# Minibinder mutations against a Thermodesulfovibrio DUF4325 domain-containing protein

Target, a DUF4325 domain-containing protein from Thermodesulfovibrio: MKNKIRKILIREIVPYDFAGSRFTGEEVRNIMKEAFDKGESVILDFQGIEGITQSFGDEIVGIFTRIHGVEFVKNNIKLENANEKVKSILNWVIKYSKKIHNLSMENNNAVIIRPDIAFSQKISSSVSSSG

Starting binder: MDFIEYLFGKPLEEMTEDDKIDFLMDIKFDFGAPGLYFLNPEFRKKFFTEDGIKKLADLVEEDGNEELEEILSEVKKEFVEYLNQ

Backbone model:
């Protein structure tokens, strides 16, 4: 049984060639959530996007990693036309969020949607050395 | 459009208190990792303005968080360096 694929052209949702905010990231995430609720996977198309922030990346891959784990993200979210900078930021966000997901599973804690500022810095420091 | 509106997606006048908290968490998250876009000279030229820095400073002062005050100091240093080129 093949799952349907939802293609999302990021440039049609964000007003600039730079995707800079959680607010516009939330718009993309809501479309992705609708697709996942229907059993579809998603292709994120970054044509026309020169860069993103970590906050935008967190909305579109980080939150899903924290809720569902990294296997869900790798199986259900594909990238097209992402430049190396965009890919690097998304990979960092996924790695950061994988640590948070694992901590919540180990400590029987609620899933962290918006990490605390102090907690976020500690997690960032522990992952930032990978080159 | 100022720095805050560009990053958060709505003007400061439309932000609730929860929006301001969310925005400051975004600032800390972006500066707590290699968020090169805040430090990128082309990005800074387009979006760092004296008005935007003042608005950020007002929000950080209102919040009172020490880590955000350190981040604001780094942002102001980058802005000063931008003005000196």
């Amino acid at each position: 049984m093949k799952n349907k694929i939802r293609k999302i052209l990021i440039r049609e949702i964000v007003p600039y060639d730079f995707a800079g905010s959680r607010f516009t990231g939330e718009e993309v995430r809501n479309i992705m959530k609708e697709a996942f609720d229907k059993g579809e996977s998603v292709i994120l198309d970054f044509q026309g996007i020169e860069g993103i922030t970590q906050s935008f990346g967190d909305e579109i891959v980080g939150i899903f990693t924290r809720i569902h784990g990294v296997e869900f993200v790798k199986n259900n979210i594909k990238l097209e036309n992402a430049n190396e900078k965009v890919k690097s930021i998304l990979n960092w966000v996924i790695k950061y969020s994988k640590k948070i997901h694992n901590l919540s599973m180990e400590n029987n804690n609620a899933v962290i949607i918006r990490p605390d500022i102090a907690f976020s810095q500690k997690i960032s420091s522990s992952v930032s050395s990978s080159g | 459009m100022d720095f805050i509106e560009y990053l958060f997606g709505k003007p400061l006048e439309e932000m609730t208190e929860d929006d301001k908290i969310d925005f400051l968490m975004d600032i800390k998250f972006d500066f707590g990792a290699p968020g090169l876009y805040f430090l990128n000279p082309e990005f800074r030229k387009k979006f760092f303005t004296e008005d935007g820095i003042k608005k950020l400073a007002d929000l950080v002062e209102e919040d009172g968080n020490e880590e955000l005050e350190e981040i604001l100091s780094e942002v102001k240093k980058e802005f000063v360096e931008y003005l000196n080129q």

None of these binders has been made or assayed, and every structure and binding effect is a prediction.

## Binder helix 2 and the loop that follows

The predicted effect of mutating binder Leu39 to Pro is detrimental. Leu39 lies in a loop and has no lasting contact with the target, yet the mutant cannot be placed reliably in the complex. Proline restricts the backbone and may alter the loop, but no direct contact explains the result. The starting binder remains the baseline, the best design so far.

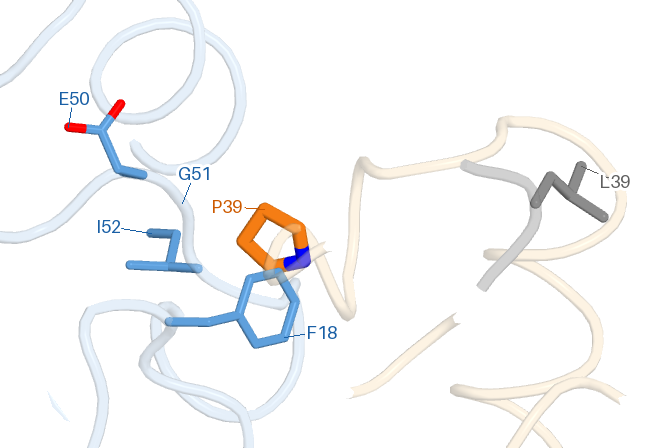
Leu39 to Pro, overlaid on the earlier pose near target Phe18 and Ile52, with the old side chain gray, the new one orange and target residues blue. Each close-up shows one of several predicted models, with close polar atoms joined by dashes; only those that persist from model to model count as bonds in the text.

Applied to the baseline, Lys28 to Pro is predicted to be detrimental to binding. Lys28, in helix 2, rests against target Ile117, whereas the mutant has no dependable binding mode. Proline lacks both lysine's reach and the backbone NH that a helix needs, and either could matter.

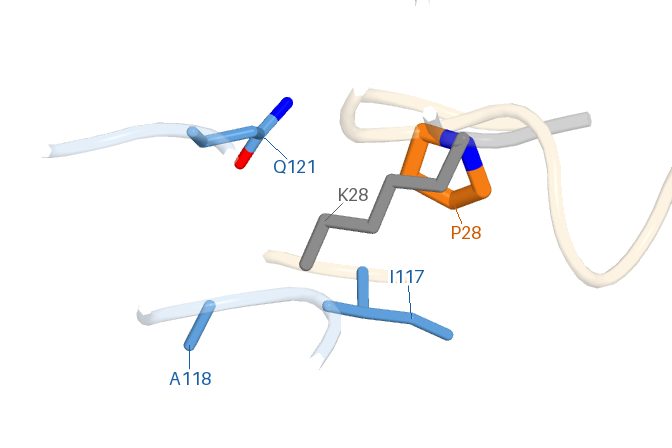
Lys28 to Pro, overlaid on the earlier pose near target Ile117, Ala118 and Gln121.

As a result of Lys28 to Val, predicted affinity is lost. Valine is hydrophobic enough to suit target Ile117, but it is short and branches next to the backbone, which helices tend to disfavor. The binder's position again becomes uncertain.

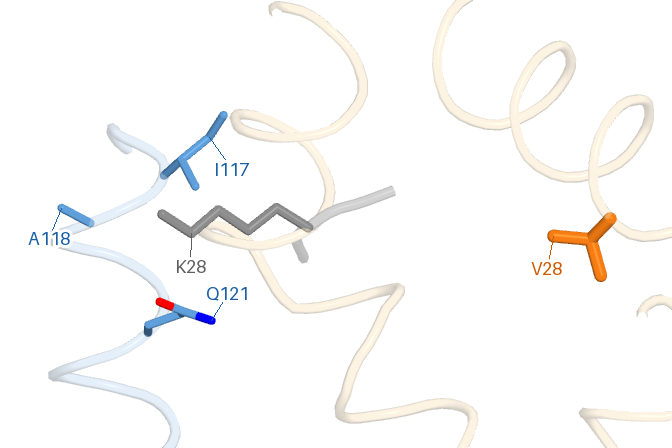
Lys28 to Val, overlaid on the earlier pose near target Ile117, Ala118 and Gln121.

The modelled effect of Lys28 to Phe is unfavorable. A large ring in place of the lysine that meets target Ile117 also leaves the complex poorly defined. All three replacements give up a flexible, charged side chain, which may matter more here than hydrophobicity. None is kept.

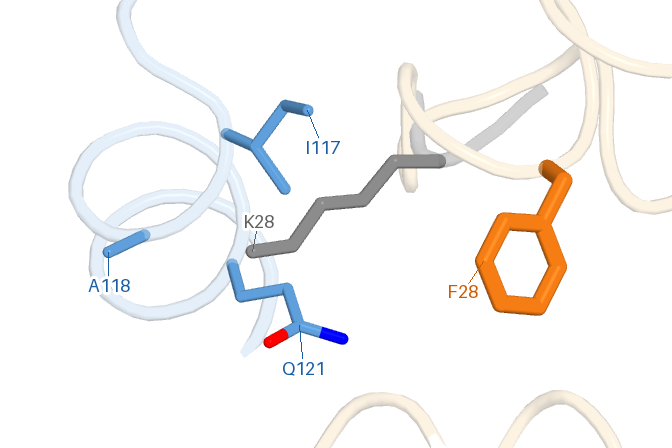
Lys28 to Phe, overlaid on the earlier pose near target Ile117, Ala118 and Gln121.

Applied together, Met25 to His, Phe38 to Lys, Leu39 to Pro and Arg44 to Gln are predicted to be highly beneficial. In helix 2, Met25 lies against target Ile117, while His25 only grazes Asp116. Loop positions 38 and 39 and helix 3 position 44 have no persistent target contact before or after.

The binder also repositions: its Lys28 leaves target Ile117, and its Leu7 gains a hydrogen bond with target Gly20, backbone to backbone. The new fit may account for the gain, but no single mutation can be credited. All four enter the baseline, including the proline that is unfavorable alone.

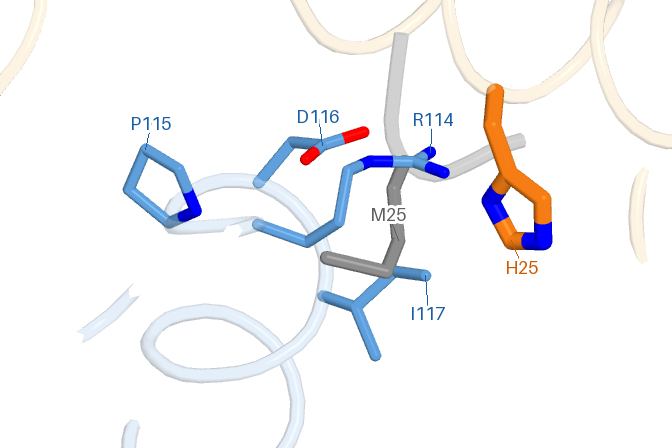
Met25 to His, with target Arg114, Pro115, Asp116 and Ile117.

As a result of Asp26 to Tyr, Lys28 to Val and Phe43 to Met, much predicted affinity is lost. Binder Asp26 forms a salt bridge with target Arg22 and hydrogen bonds to that residue's backbone and to Ser55. Lys28 now has no stable contact, and Phe43, in helix 3, sits against target Phe18 and Thr53. The mutant has no credible bound arrangement. Replacing a small, well-paired carboxylate with a bulky ring is a plausible cause, though the three effects cannot be separated. The baseline stands.

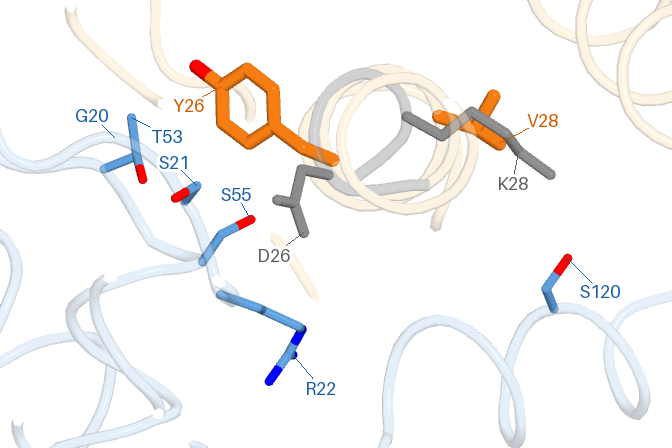
Asp26 to Tyr and Lys28 to Val, overlaid on the earlier pose near target Arg22, Thr53, Ser55 and Ser120.

## Binder helix 1 and the loops

The predicted effect of Glu5 to Pro is strongly detrimental. Glu5, in helix 1, leans on target Tyr16 and hydrogen bonds to it. Proline cannot supply that side-chain bond and may distort the helix. The mutant cannot be placed with confidence and is dropped.

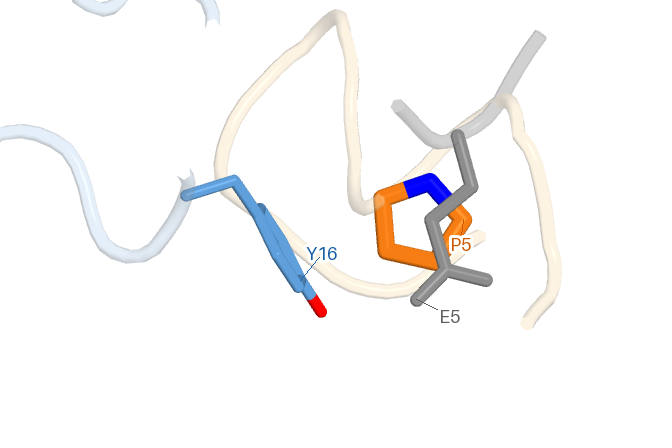
Glu5 to Pro, beside target Tyr16.

Applied to this binder, Leu36 to Glu is predicted to be beneficial. Leu36, in the loop after helix 2, touches target Tyr96, while the glutamate has no regular partner. Binder Phe29 now meets Tyr96, and binder Pro39 meets target Gln54. A charged residue that prefers solvent may leave Tyr96 free for the phenylalanine ring. This mutant becomes the baseline.

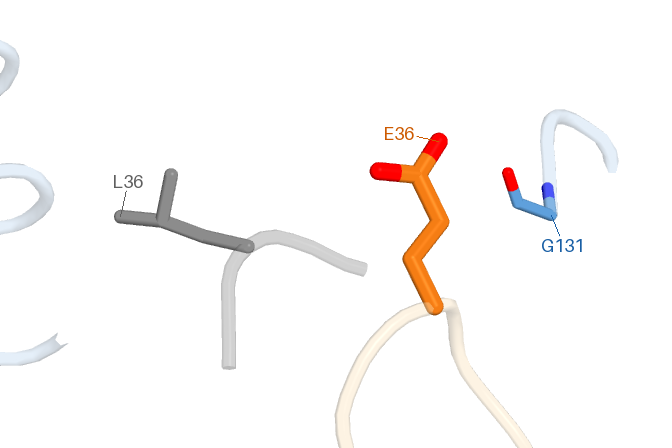
Leu36 to Glu, with the old binder overlaid on the new pose and target Gly131 drawn.

As a result of Tyr6 to Glu, computed affinity falls sharply. Tyr6, in helix 1, nestles against target Tyr16 and Phe18 and hydrogen bonds to Asp17. Glutamate removes the ring and would bring a negative charge near that aspartate, which may be why no reliable complex emerges. Tyr6 stays.

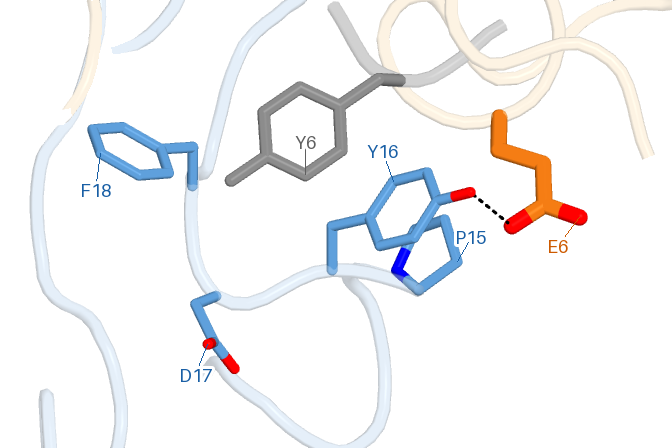
Tyr6 to Glu, with target Pro15, Tyr16, Asp17 and Phe18.

The modelled effect of Lys10 to Met is very unfavorable. Both side chains at this loop position lie against target Phe23, so the local contact does not explain the drop. Elsewhere, packing is lost between binder Asp26 and target Ser55, binder Phe29 and target Tyr96, and binder Pro39 and target Gln54. Lysine's charge might help seat the binder, and it is retained.

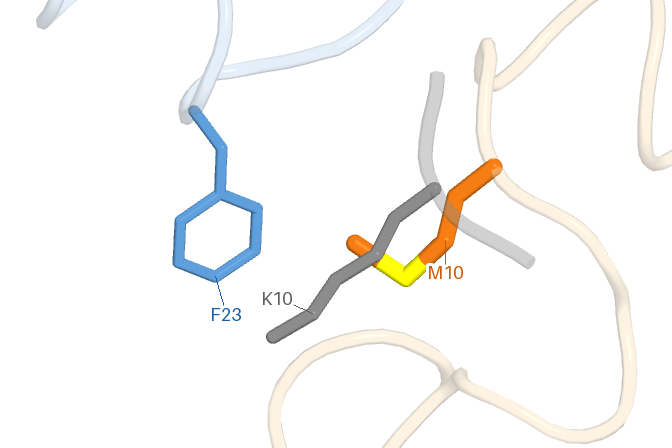
Lys10 to Met, beside target Phe23.

Applied to the baseline, Tyr6 to Phe is predicted to be strongly detrimental. The ring still meets target Tyr16 and Phe18, but without the hydroxyl the hydrogen bond to Asp17 is gone. The binder moves, and its Leu7 loses target Phe18 while its Phe8 loses packing with Ser21 and Phe23. A new salt bridge from binder Asp26 to target Arg114 and a backbone hydrogen bond from binder Phe29 to target Gln54 do not compensate. The two Tyr6 mutants suggest that a ring with a hydrogen-bond donor holds helix 1 in place, and the baseline keeps it.

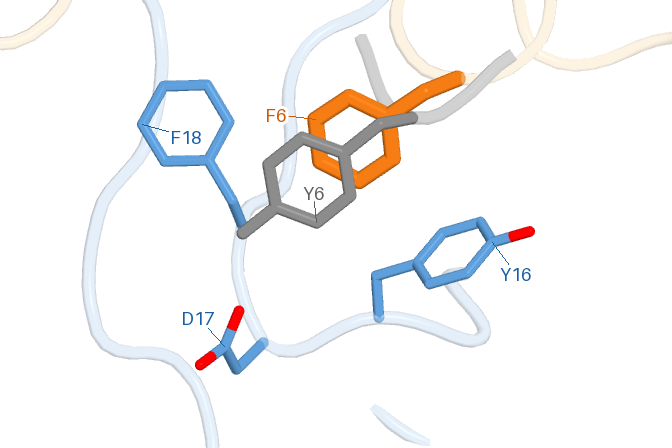
Tyr6 to Phe, with target Tyr16, Asp17 and Phe18.

## The target's aromatic surfaces

As a result of Phe43 to Leu, predicted affinity is gained. Both residues reach from helix 3 to target Phe18, so this contact does not appear to need a second aromatic ring. The smaller leucine may fit more comfortably, although the unchanged partner leaves the reason unclear. Leu43 joins the baseline.

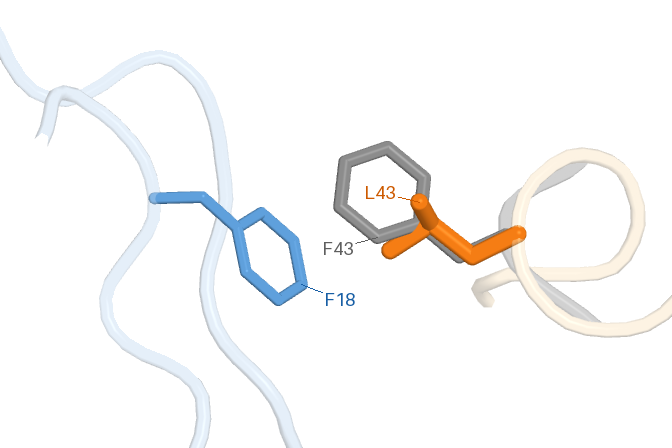
Phe43 to Leu, beside target Phe18.

The predicted effect of Phe29 to Ile is severely detrimental. From helix 2, Phe29 spans target Gln54, Ser55, Trp92, Tyr96 and Asp116. Isoleucine retains only Gln54, and binder Pro39 loses its own contact with that glutamine. A shorter, branched side chain apparently cannot cover the same surface as the ring, so Phe29 stays.

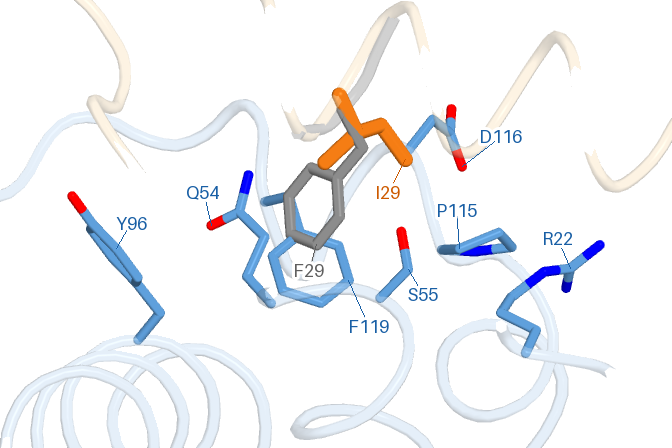
Phe29 to Ile, with target Gln54, Ser55, Tyr96 and Asp116 among the residues drawn.

Applied to this binder, Gly9 to Arg is expected to harm binding greatly. Gly9, in the loop after helix 1, brushes target Pro15, Tyr16, Phe23 and Thr24. Arginine may find no room there, or the turn may need backbone angles that favor glycine. The mutant has no well-defined binding mode and is set aside.

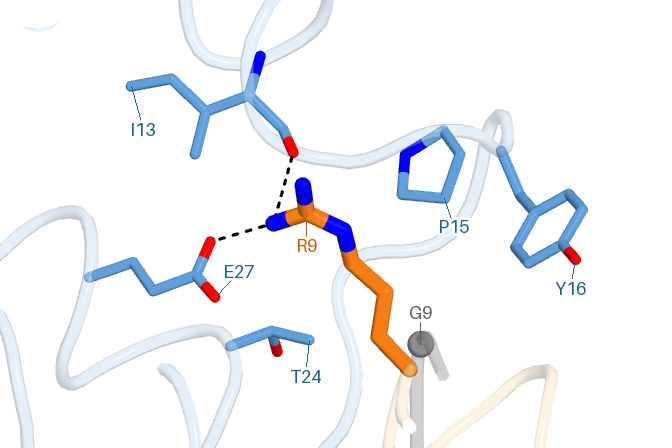
Gly9 to Arg, with target Ile13, Pro15, Tyr16, Thr24 and Glu27.

As a result of Met1 to Glu, predicted affinity is greatly reduced. The binder's N-terminal methionine lies against target Tyr16, and with glutamate the placement of the whole binder becomes doubtful. That ring probably prefers a nonpolar partner here to a carboxylate. Met1 is kept.

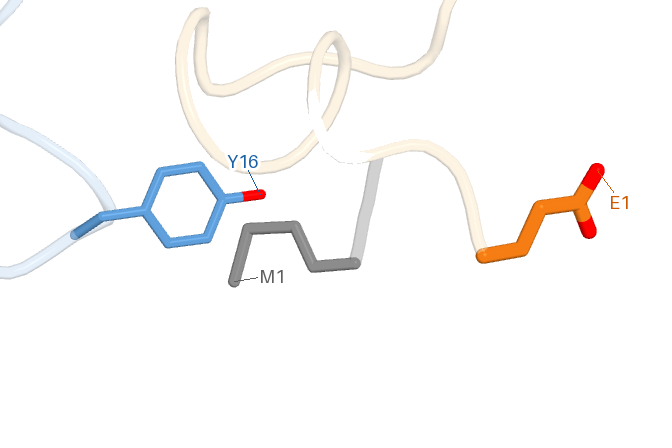
Met1 to Glu, overlaid on the earlier pose beside target Tyr16.

The modelled effect of combining Phe29 to Val, Glu36 to Asp and Tyr37 to Trp is detrimental. Val29 only skims target Gln54, Ser55 and Asp116, losing Trp92 and Tyr96. Asp36 touches Tyr96, where Glu36 has no partner. In the same loop, Tyr37 hydrogen bonds to target Ser88 and, through a backbone bond, to Gln54, while resting on Ile89 and Trp92. Trp37 gives up those bonds and lies against target Gln54, Asp58, Trp92, Tyr96 and Ile117.

Binder Lys38 gains a backbone hydrogen bond to target Gln54 and contact with Trp92, while binder His25 loses a contact with Ile117 and binder Pro39 loses Gln54. Tryptophan may partly fill the space left by Phe29, but the individual contributions are unresolved. The baseline is unchanged.

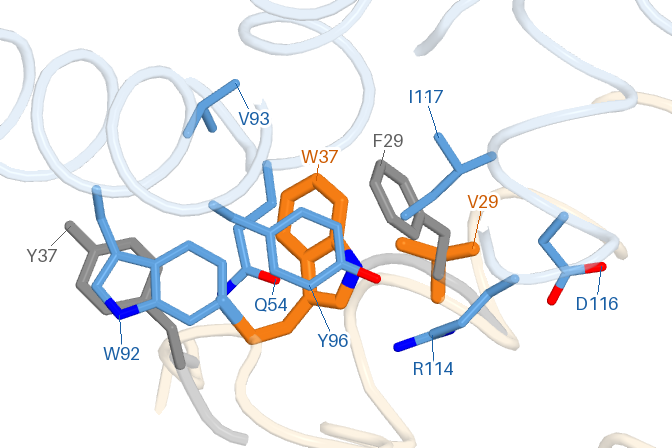
Tyr37 to Trp and Phe29 to Val, with the old binder overlaid on the new pose near target Gln54, Trp92, Tyr96 and Ile117.

Applied together, Phe8 to His, Ala33 to Pro and Asp51 to Glu are predicted to be beneficial. In helix 1, His8 preserves the backbone hydrogen bond to target Ser21 and the contact with Phe23, though it no longer packs against Ser21. Position 33, in a loop, and position 51, in helix 4, have no sustained target contact in either design. Proline might stiffen the loop, but the contacts neither explain the gain nor single out a mutation. All three are carried forward.

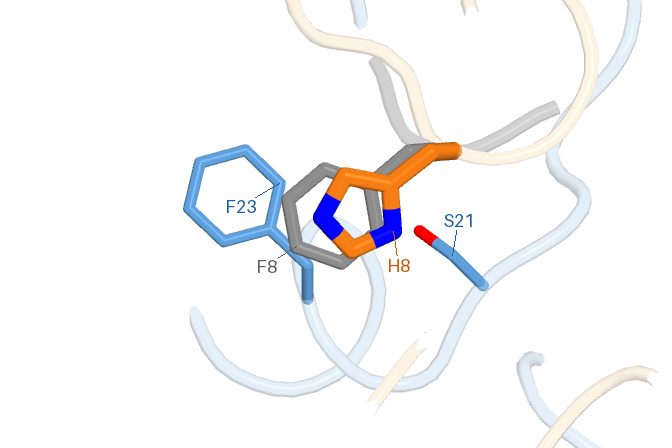
Phe8 to His, with target Ser21 and Phe23.

## The resulting interface

This last mutant is the best design overall, with a confidently modelled interface and much better predicted binding than the starting binder.

Final binder: MDFIEYLHGKPLEEMTEDDKIDFLHDIKFDFGPPGEYKPNPELQKKFFTEEGIKKLADLVEEDGNEELEEILSEVKKEFVEYLNQ

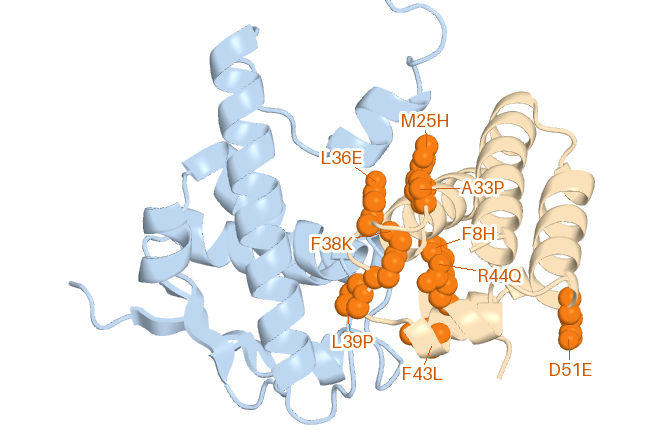
The whole final complex, with the target pale blue, the binder pale orange and side chains that differ from the start as orange spheres.

Along the target's Tyr16 to Phe23 stretch, the predictions favor nonpolar packing combined with specific hydrogen bonds. Binder Tyr6 supplies both a ring for Tyr16 and Phe18 and a hydroxyl for Asp17. Binder Met1 covers Tyr16, Leu7 and Leu43 cover Phe18, and His8 and Lys10 meet Phe23, with glycine preferred between them.

Around target Gln54, Trp92 and Tyr96, the predictions favor the broad ring of binder Phe29, accompanied by Tyr37 and Pro39, with glutamate preferred to leucine at 36. Small polar residues serve the neighboring patch: binder Asp26 hydrogen bonds to target Arg22 and Ser55, Asp30 to Thr53, Gln54 and Ser55, and Asn40 to the Ile52 backbone. Support for these three and Tyr37 is weaker, since none is mutated alone.

The predictions argue against acidic residues at binder positions 1 and 6, removal of the Tyr6 hydroxyl, proline at 5, arginine at 9, methionine at 10 and short branched side chains at 29. They also disfavor proline, valine and phenylalanine at 28 in the starting pose, although Pro39 shows that a mutation unfavorable in one background can belong to a better design in another.